The target is a cofilin/tropomyosin-type actin-binding protein from Trichomonas vaginalis.

Target sequence: MSDCSDPAIREAYEEVRKDDIDTNWLLITYAEGSDKVWTLVGKGNGGLDELKEHLNENFRGFGYLRCTTGDELSVRSKFVFITFCGDKVRLIHRTKLTVHKADVIRVIEQISISVDVSHVNDLTMEDINARLNKAGGAHYTN

Starting minibinder sequence: LRLIIFIKKLQREIRDILREIREYDREELEDFKEDLERFEEFLREEARGSPNGRNSREYMKEFEKLIDEAIRELERVIR

The predicted pose of the binder on its target:
Amino acid sequence: MSDCSDPAIREAYEEVRKDDIDTNWLLITYAEGSDKVWTLVGKGNGGLDELKEHLNENFRGFGYLRCTTGDELSVRSKFVFITFCGDKVRLIHRTKLTVHKADVIRVIEQISISVDVSHVNDLTMEDINARLNKAGGAHYTN
Amino acid sequence: LRLIIFIKKLQREIRDILREIREYDREELEDFKEDLERFEEFLREEARGSPNGRNSREYMKEFEKLIDEAIRELERVIR
Repeated sequence: MSDCSDPAIREAYEEVRKDDIDTNWLLITYAEGSDKVWTLVGKGNGGLDELKEHLNENFRGFGYLRCTTGDELSVRSKFVFITFCGDKVRLIHRTKLTVHKADVIRVIEQISISVDVSHVNDLTMEDINARLNKAGGAHYTN
Repeated sequence: LRLIIFIKKLQREIRDILREIREYDREELEDFKEDLERFEEFLREEARGSPNGRNSREYMKEFEKLIDEAIRELERVIR
């Protein structure tokens, strides 16, 4: 299994989960030279577009994104867990990513939906909103 | 169910790795075997701790069987 105990990851998770903090995404991958230890790639308040700047054909890891409504009367947050495994990642490493997901979700616990993508262009708010509508029936942005 | 689709995808990936087993070196195969062994322990713990563990055990039982078969094949090749 893998080690997801780096405090930076839990701290970023709590920032994204809290509605009163601007941080709305985080991204993790394996630490350099390891496929057993998770590290924080980044976090920010620029939404999915900012998260996607870190993704490419060789990237493997997990993202976490807060989507919120702009409705002043009802502010609702939904949390998207993103599994990204670029299509140049070898099959054995793709499978290990899936197995190690169990360690990550013990830290990143609040998940509304999960998406699994292999291409940056497939990761869109349009697709995320469609999936959230099946689960909750509201339009979401970030 | 999304769980069933996930299990089928993972089963196919494991079978594909075993079919291409000669494409991987000894260190890669030993590491993969260790991950499968620990994942199997995780699945057993989830089944015991879940209020719905009995109802979902049939799906997990077939998956555990695949994991056990994969571990045995990896051990045979690694030796």

Every structure and binding outcome here is a prediction from modeling, not a measurement.

## Candidate 1: L10I, E23Q, R38K

In the starting binder, L10 rests on target T98, E23 grazes target R90, and R38 lies against target M1, near the like-charged K36. The predicted affinity of the L10I/E23Q/R38K variant comes out about even with the start, which remains the current lead. I10 and K38 keep the same packing partners, and Q23 makes a backbone hydrogen bond to R90, apparently for little net return.

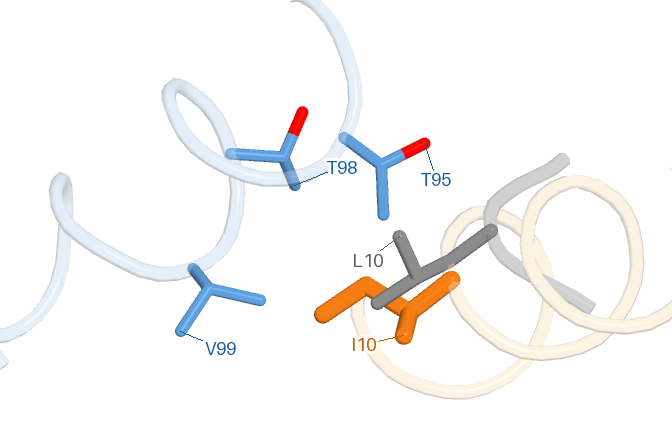
L10I beside target T95, T98 and V99, with the old side chain gray, the new one orange and target residues blue. These views use one predicted model apiece and draw its polar contacts as dashes; only those that persist from model to model count as bonds in the text.

## Candidate 2: E13D, Y24M

Binder E13 packs against target L91 and hydrogen-bonds to T95, while loop residue Y24 covers target R90 and I92. One would expect the E13D/Y24M variant to bind about as tightly as the current lead, which stays. The shorter D13 touches L91 and T95 without the hydrogen bond, suggesting that bond is dispensable, and M24 keeps only I92.

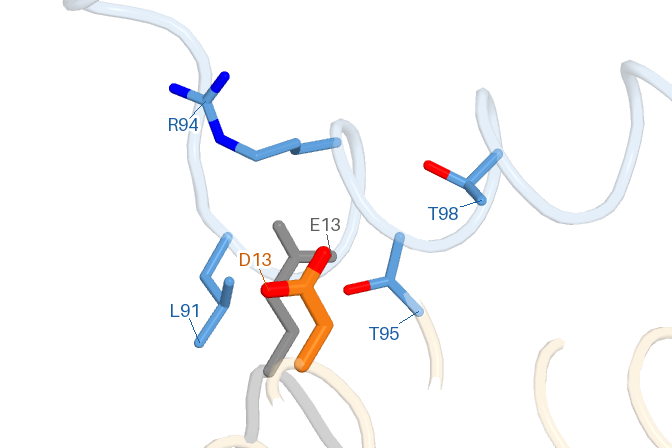
E13D with target L91, R94, T95 and T98.

## Candidate 3: R2T, L10V, E28R, F42L

Binder R2 has no stable partner, L10 touches target T98, E28 pairs with target R90, and F42 lies on target A102 and R106. Judged against the current lead, these mutations confer diminished predicted binding and are dropped. The model cannot place the binder reliably. Turning a salt bridge into an arginine facing an arginine is a plausible cause, though two hydrophobic side chains also shrink.

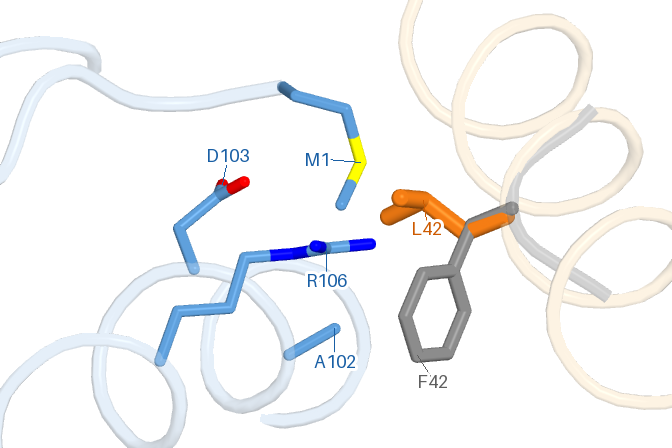
F42L, overlaid on the earlier design's pose, with target M1, A102, D103 and R106.

## Candidate 4: R2E, I17V

Binder R2 is off the interface, whereas I17, in helix 1, sits on target L91, I92 and T95. With R2E and I17V applied, predicted binding is enhanced, and this becomes the current lead. E2 finds no regular partner, and V17 keeps L91 and I92. Binder E13 moves its hydrogen bond to target T98, and Y24 gains one to the target's I92 backbone. The smaller valine may let the helix settle differently, but neither mutation is tested alone.

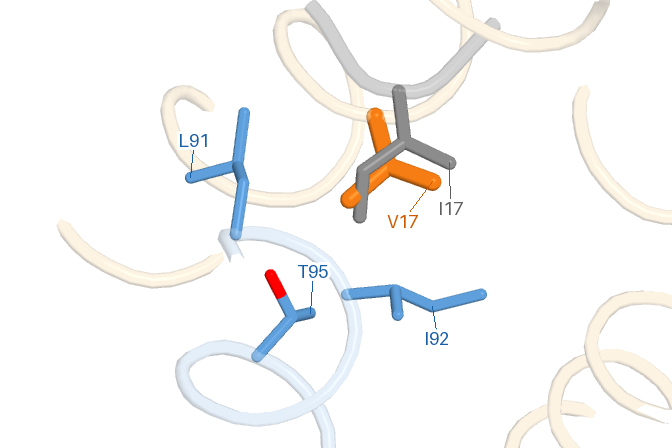
I17V with target L91, I92 and T95.

## Candidate 5: K9Q, V17G, E20Y, E28W

Binder K9 and E28 form salt bridges with target D116 and R90, V17 sits on L91 and I92, and E20 brushes L91. For predicted binding, this set is severely detrimental, and it is discarded. No convincing complex emerges. Both charge pairs are removed, and glycine offers no side chain for packing and tends to weaken helices; any of these could contribute.

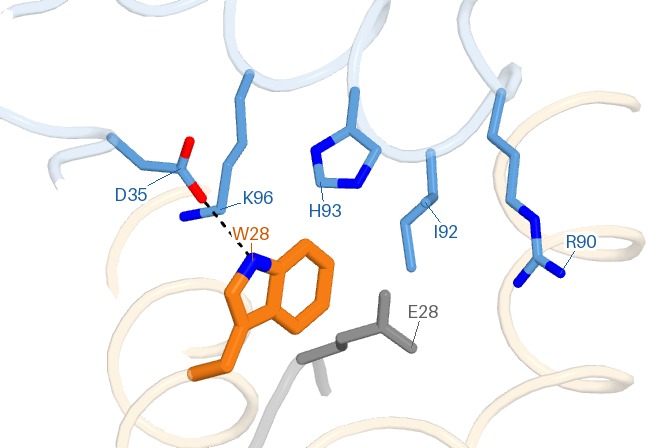
E28W with target D35, R90, I92, H93 and K96.

## Candidate 6: F6W

F6, early in the binder's helix 1, rests on target T98. Judged against the current lead, the F6W variant's modeled hold is far firmer, and it takes over. The indole spreads across target K101, A102 and I105 and hydrogen-bonds to the T98 backbone. Tryptophan probably suits this spot because it combines a broad nonpolar face with an NH donor that phenylalanine lacks. Nearby, binder E45 gains a salt bridge to target R106 as F42 leaves that residue.

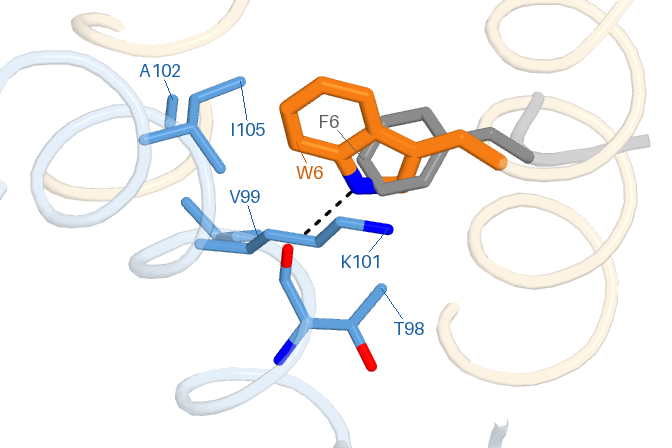
F6W with target T98, V99, K101, A102 and I105.

## Candidate 7: L10P

Binder L10, a helical turn beyond W6, now contacts target T98 and V99. The predicted affinity of the L10P variant comes out far behind the current lead, so leucine stays. P10 touches only T98, and W6 loses its backbone hydrogen bond. Proline has no amide hydrogen to donate within the helix, so it likely distorts the segment that positions the tryptophan.

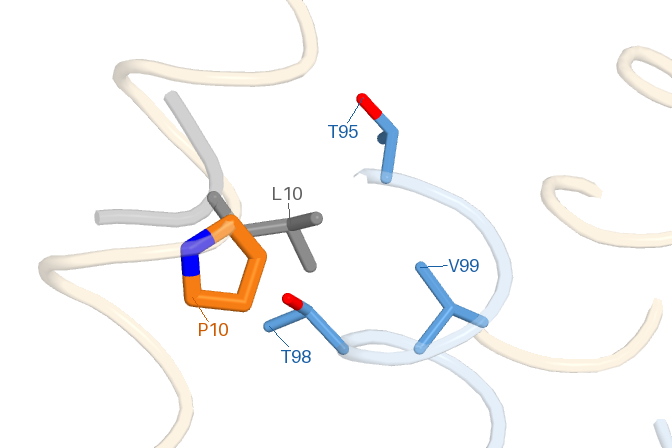
L10P with target T95, T98 and V99.

## Candidate 8: E13L, D16Q, Y24F

Binder E13 lies along target R94 and T95 and hydrogen-bonds to T98, D16 touches L91, and Y24 covers R90 and I92. One would expect the E13L/D16Q/Y24F variant to bind more tightly than the current lead, and it is carried forward. L13 packs against R94, T95 and T98, Q16 stays on L91, and F24 covers L91 and I92. Less charge and more nonpolar surface plausibly suit this partly greasy stretch of target helix, though the credit cannot be divided.

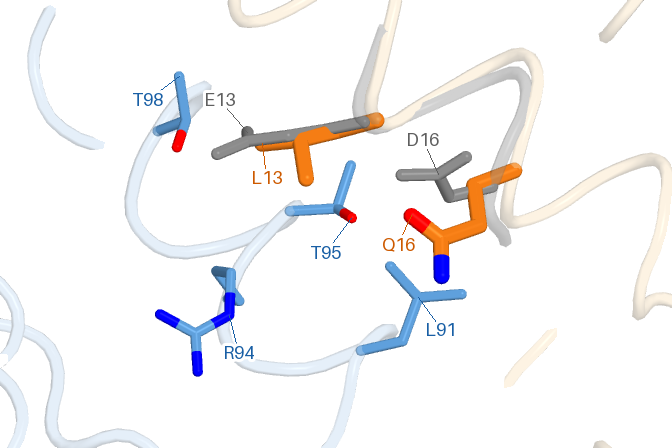
E13L and D16Q with target L91, R94, T95 and T98.

## Candidate 9: K9D, E20M, F39R

Binder K9 touches target T98 and pairs with D116, E20 skims L91, and F39, in helix 2, covers V99 and A102. Judged against the current lead, these mutations confer greatly diminished predicted binding and are set aside. D9 now faces the like-charged D116, while M20 still only skims L91. R39 gains a salt bridge to target D103 and a hydrogen bond to the V99 backbone, but leaves A102. Binder W6, F42 and E45 also lose contacts, so repulsion and disturbed packing probably outweigh the new bonds.

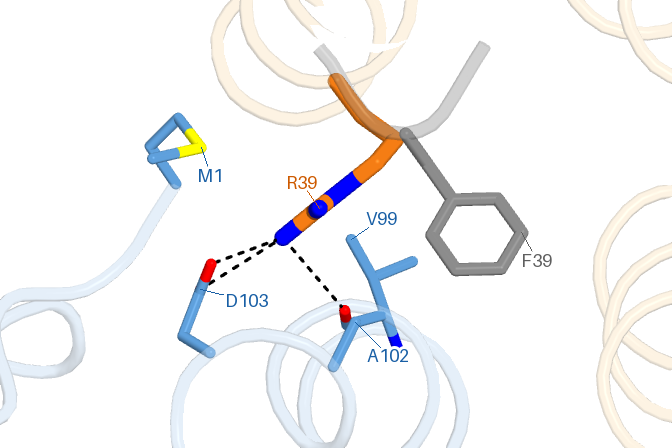
F39R with target M1, V99, A102 and D103.

## Candidate 10: L13I, F39P, E45D

Binder L13 lies on target R94, T95 and T98, F39 covers V99 and A102, and E45 pairs with R106. With L13I, F39P and E45D applied, predicted binding is sharply reduced, and the current lead stands. The binder has no dependable placement. A proline that removes an aromatic contact and interrupts helix 2 is the likeliest culprit, although the other mutations are not cleared.

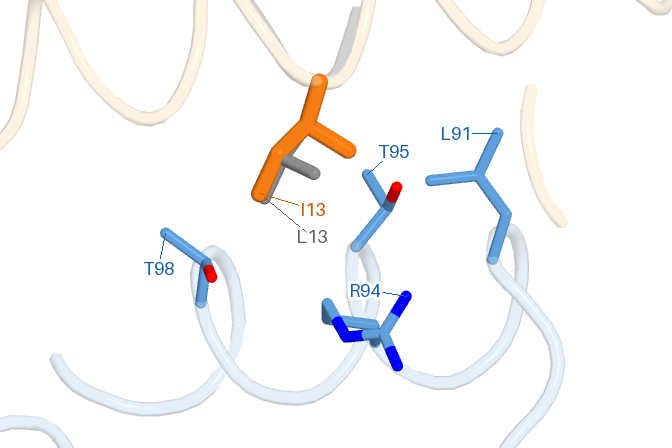
L13I with target L91, R94, T95 and T98.

## Candidate 11: E2S, W6L, E45K

In the current lead, binder E2 hydrogen-bonds to target S114, W6 bonds to the T98 backbone and spans K101, A102 and I105, and E45 pairs with R106. For predicted binding, E2S, W6L and E45K together are detrimental, and none is kept. S2 and K45 have no lasting partners, and L6 merely grazes T98 and K101. Leucine seems too small to replace the indole, though the lost polar contacts may matter too.

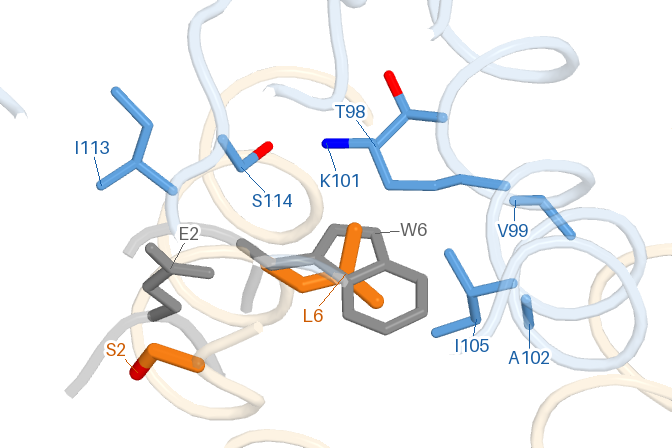
W6L and E2S with target T98, V99, K101, A102, I105, I113 and S114.

## Candidate 12: L10I, V17Y, F24L

Binder L10 contacts target T98 and V99, V17 sits on L91, I92 and T95, and F24 covers L91 and I92. Judged against the current lead, this variant's modeled hold is far looser, so it goes no further. I10 keeps its partners, Y17 loses T95, and L24 disengages. Since L10I was tolerated in candidate 1, suspicion falls on the bulky tyrosine and the lost loop packing.

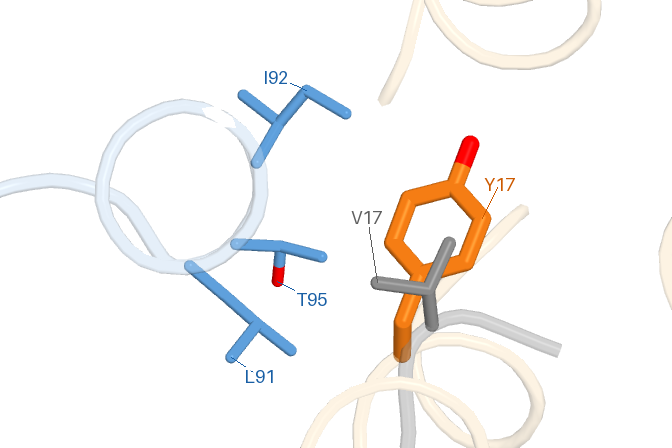
V17Y with target L91, I92 and T95.

## Candidate 13: Q16M, R38L, F42Y

Binder Q16 touches target L91, R38 lies against M1, and F42 rests on A102. The predicted affinity of the Q16M/R38L/F42Y variant comes out far behind the current lead, which is retained. With no trustworthy bound structure, contacts cannot explain the drop. The added tyrosine hydroxyl might fit poorly near A102, but that is a guess.

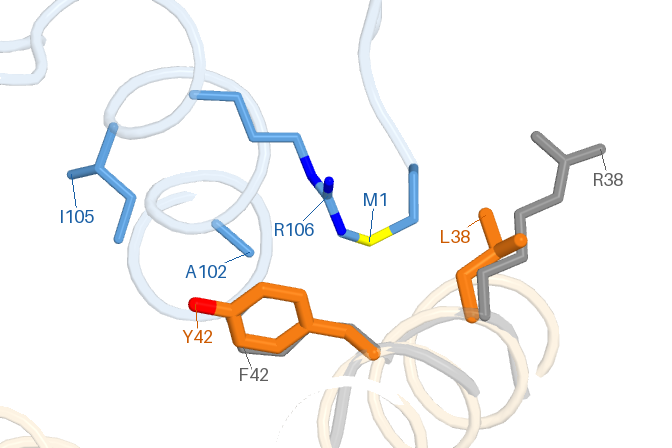
F42Y and R38L, overlaid on the earlier design's pose, with target M1, A102, I105 and R106.

## Candidate 14: K33I, D35S

Binder K33 makes no consistent contact, but the binder's D35 pairs with target K36 and hydrogen-bonds to H100 and the M1 backbone. One would expect the K33I/D35S variant to bind more weakly than the current lead, and it is dropped. I33 stays off the target, and S35 only brushes it. Binder E34 picks up K36, but L13 and V17 lose some packing. A short, neutral serine probably cannot replace a carboxylate in this basic patch.

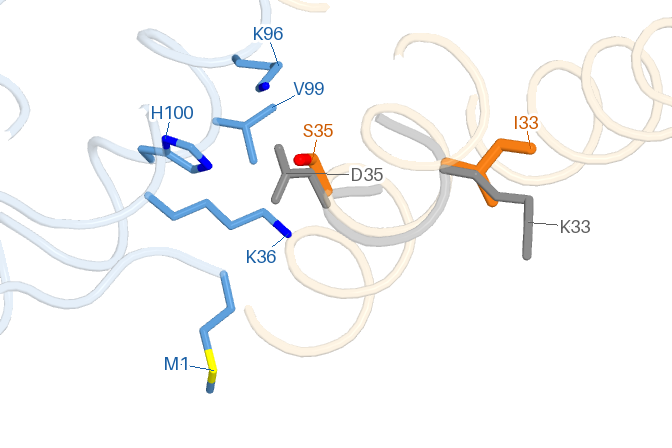
D35S and K33I with target M1, K36, K96, V99 and H100.

## Candidate 15: E46Q

E46, in the binder's helix 2, has no regular target partner. Judged against the current lead, E46Q confers essentially no change in predicted binding and is not adopted. Q46 is equally uninvolved, so charge here seems to matter little.

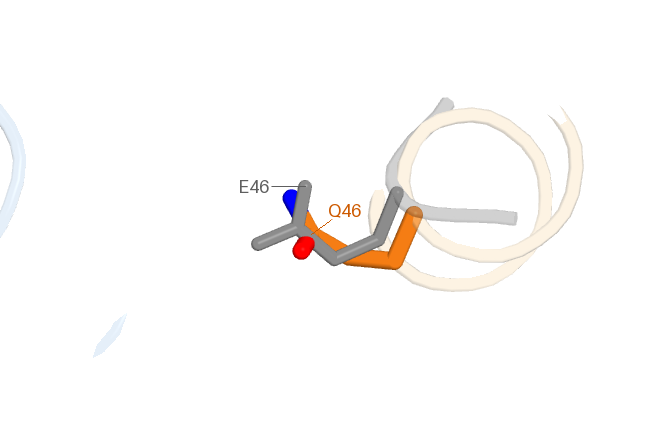
E46Q, with no target residue close enough to draw.

## Candidate 16: M60L, E64I

Binder M60 and E64 belong to helix 3, and neither engages the target. With M60L and E64I applied, predicted binding is roughly maintained, leaving the current lead in place. Neither replacement reaches the target, which likely explains the indifference.

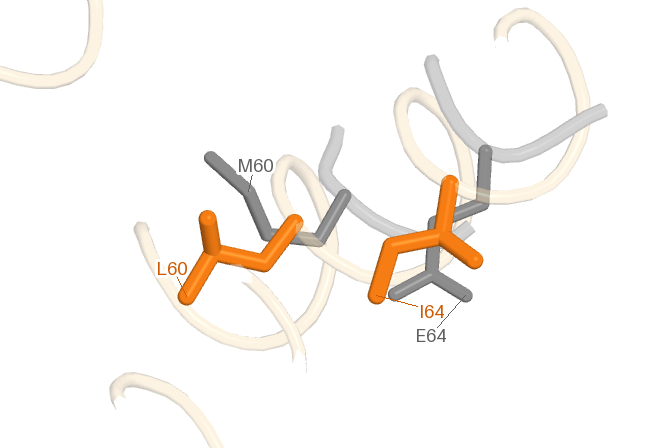
M60L and E64I, with no target residue close enough to draw.

## Candidate 17: L43I, R57Q

Binder L43, in helix 2, and R57, in helix 3, both lack stable target contacts. For predicted binding, L43I and R57Q are about neutral and are not retained. Both positions stay off the interface, and binder K9 loses its packing against target D116 at no evident cost.

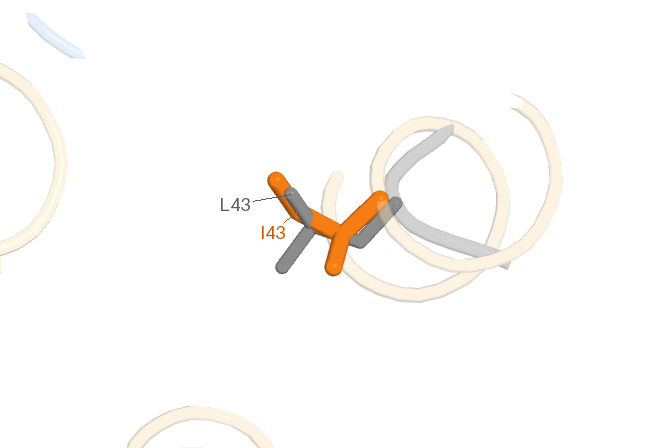
L43I, with no target residue close enough to draw.

## Candidate 18: R38N, I78L

Binder R38 lies against target M1, while I78 is off the interface near the end of helix 3. Judged against the current lead, the R38N/I78L variant's modeled hold is neither firmer nor looser, so the lead is unchanged. L78 makes no steady contact, and N38 still touches M1, suggesting that this contact needs no positive charge.

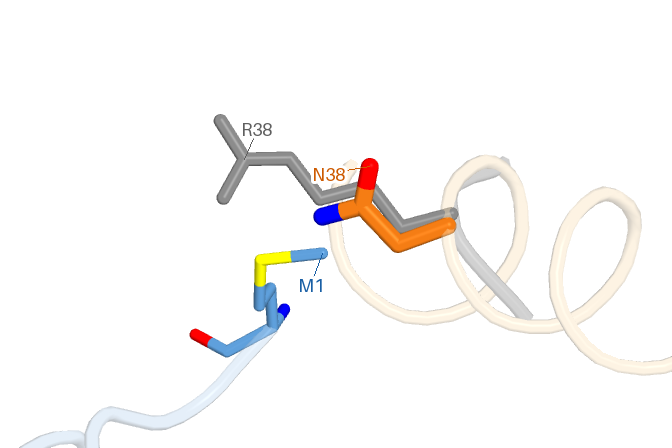
R38N with target M1.

## Candidate 19: F32L, R38H, Y59R, K61R

Binder F32 sits on target I92 and T95, R38 touches M1, and Y59 and K61, in helix 3, do not engage the target. The predicted affinity of the F32L/R38H/Y59R/K61R variant comes out ahead, making it the current lead. L32 and H38 keep the same partners, the new arginines stay off the target, and binder V17 loses I92 and T95. The contacts do not account for the gain.

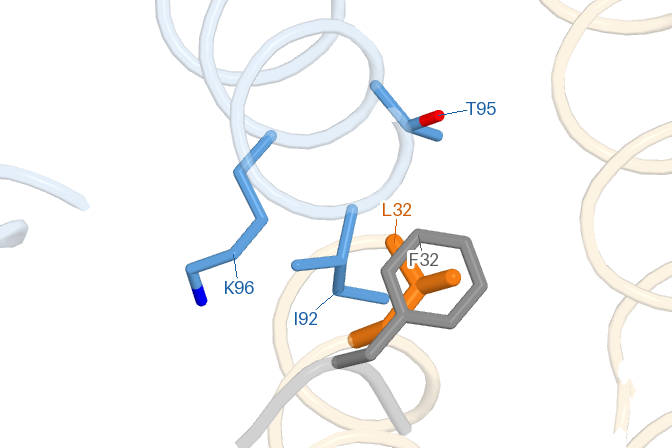
F32L with target I92, T95 and K96.

## What the target wants

Candidate 19 is the best design overall, with a confidently modeled interface and far stronger predicted binding than the start. It carries R2E, F6W, E13L, D16Q, I17V, Y24F, F32L, R38H, Y59R and K61R.

Final sequence: LELIIWIKKLQRLIRQVLREIREFDREELEDLKEDLEHFEEFLREEARGSPNGRNSRERMREFEKLIDEAIRELERVIR

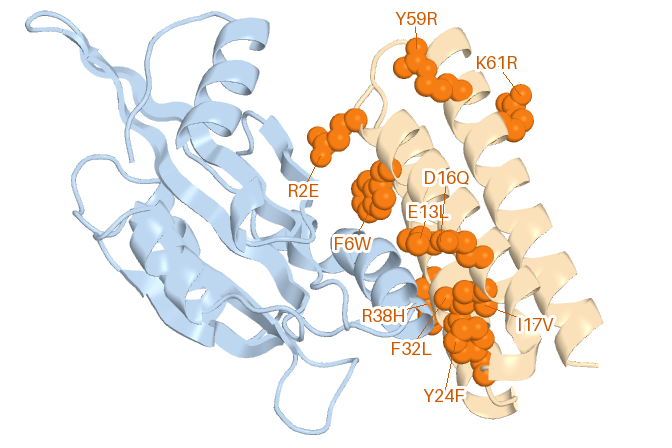
The final complex, with the target pale blue, the binder pale orange and side chains that differ from the start as orange spheres.

The predictions favor two binder helices laying nonpolar side chains along the target's L91 to R106 stretch. The clearest preference is tryptophan at binder position 6, covering target K101, A102 and I105 and bonding to the T98 backbone. Aliphatic residues at binder 10, 13, 17 and 32 follow the target surface from V99 back to L91, with phenylalanine at 24 over L91 and I92, and at 39 and 42 around A102. Most of these assignments rest on combined mutations and are less certain.

Around that core, the models favor complementary charges: binder K9 for target D116, binder E28 for target R90, binder D31 and D35 for target K36 and K96, and binder E45 for target R106. Binder position 38 accepts several polar residues, and helix 3 makes no steady contact. The predictions argue against proline in the contact helices and, more tentatively, against reversing or removing those charges, shrinking W6, or putting glycine or a bulky ring at position 17.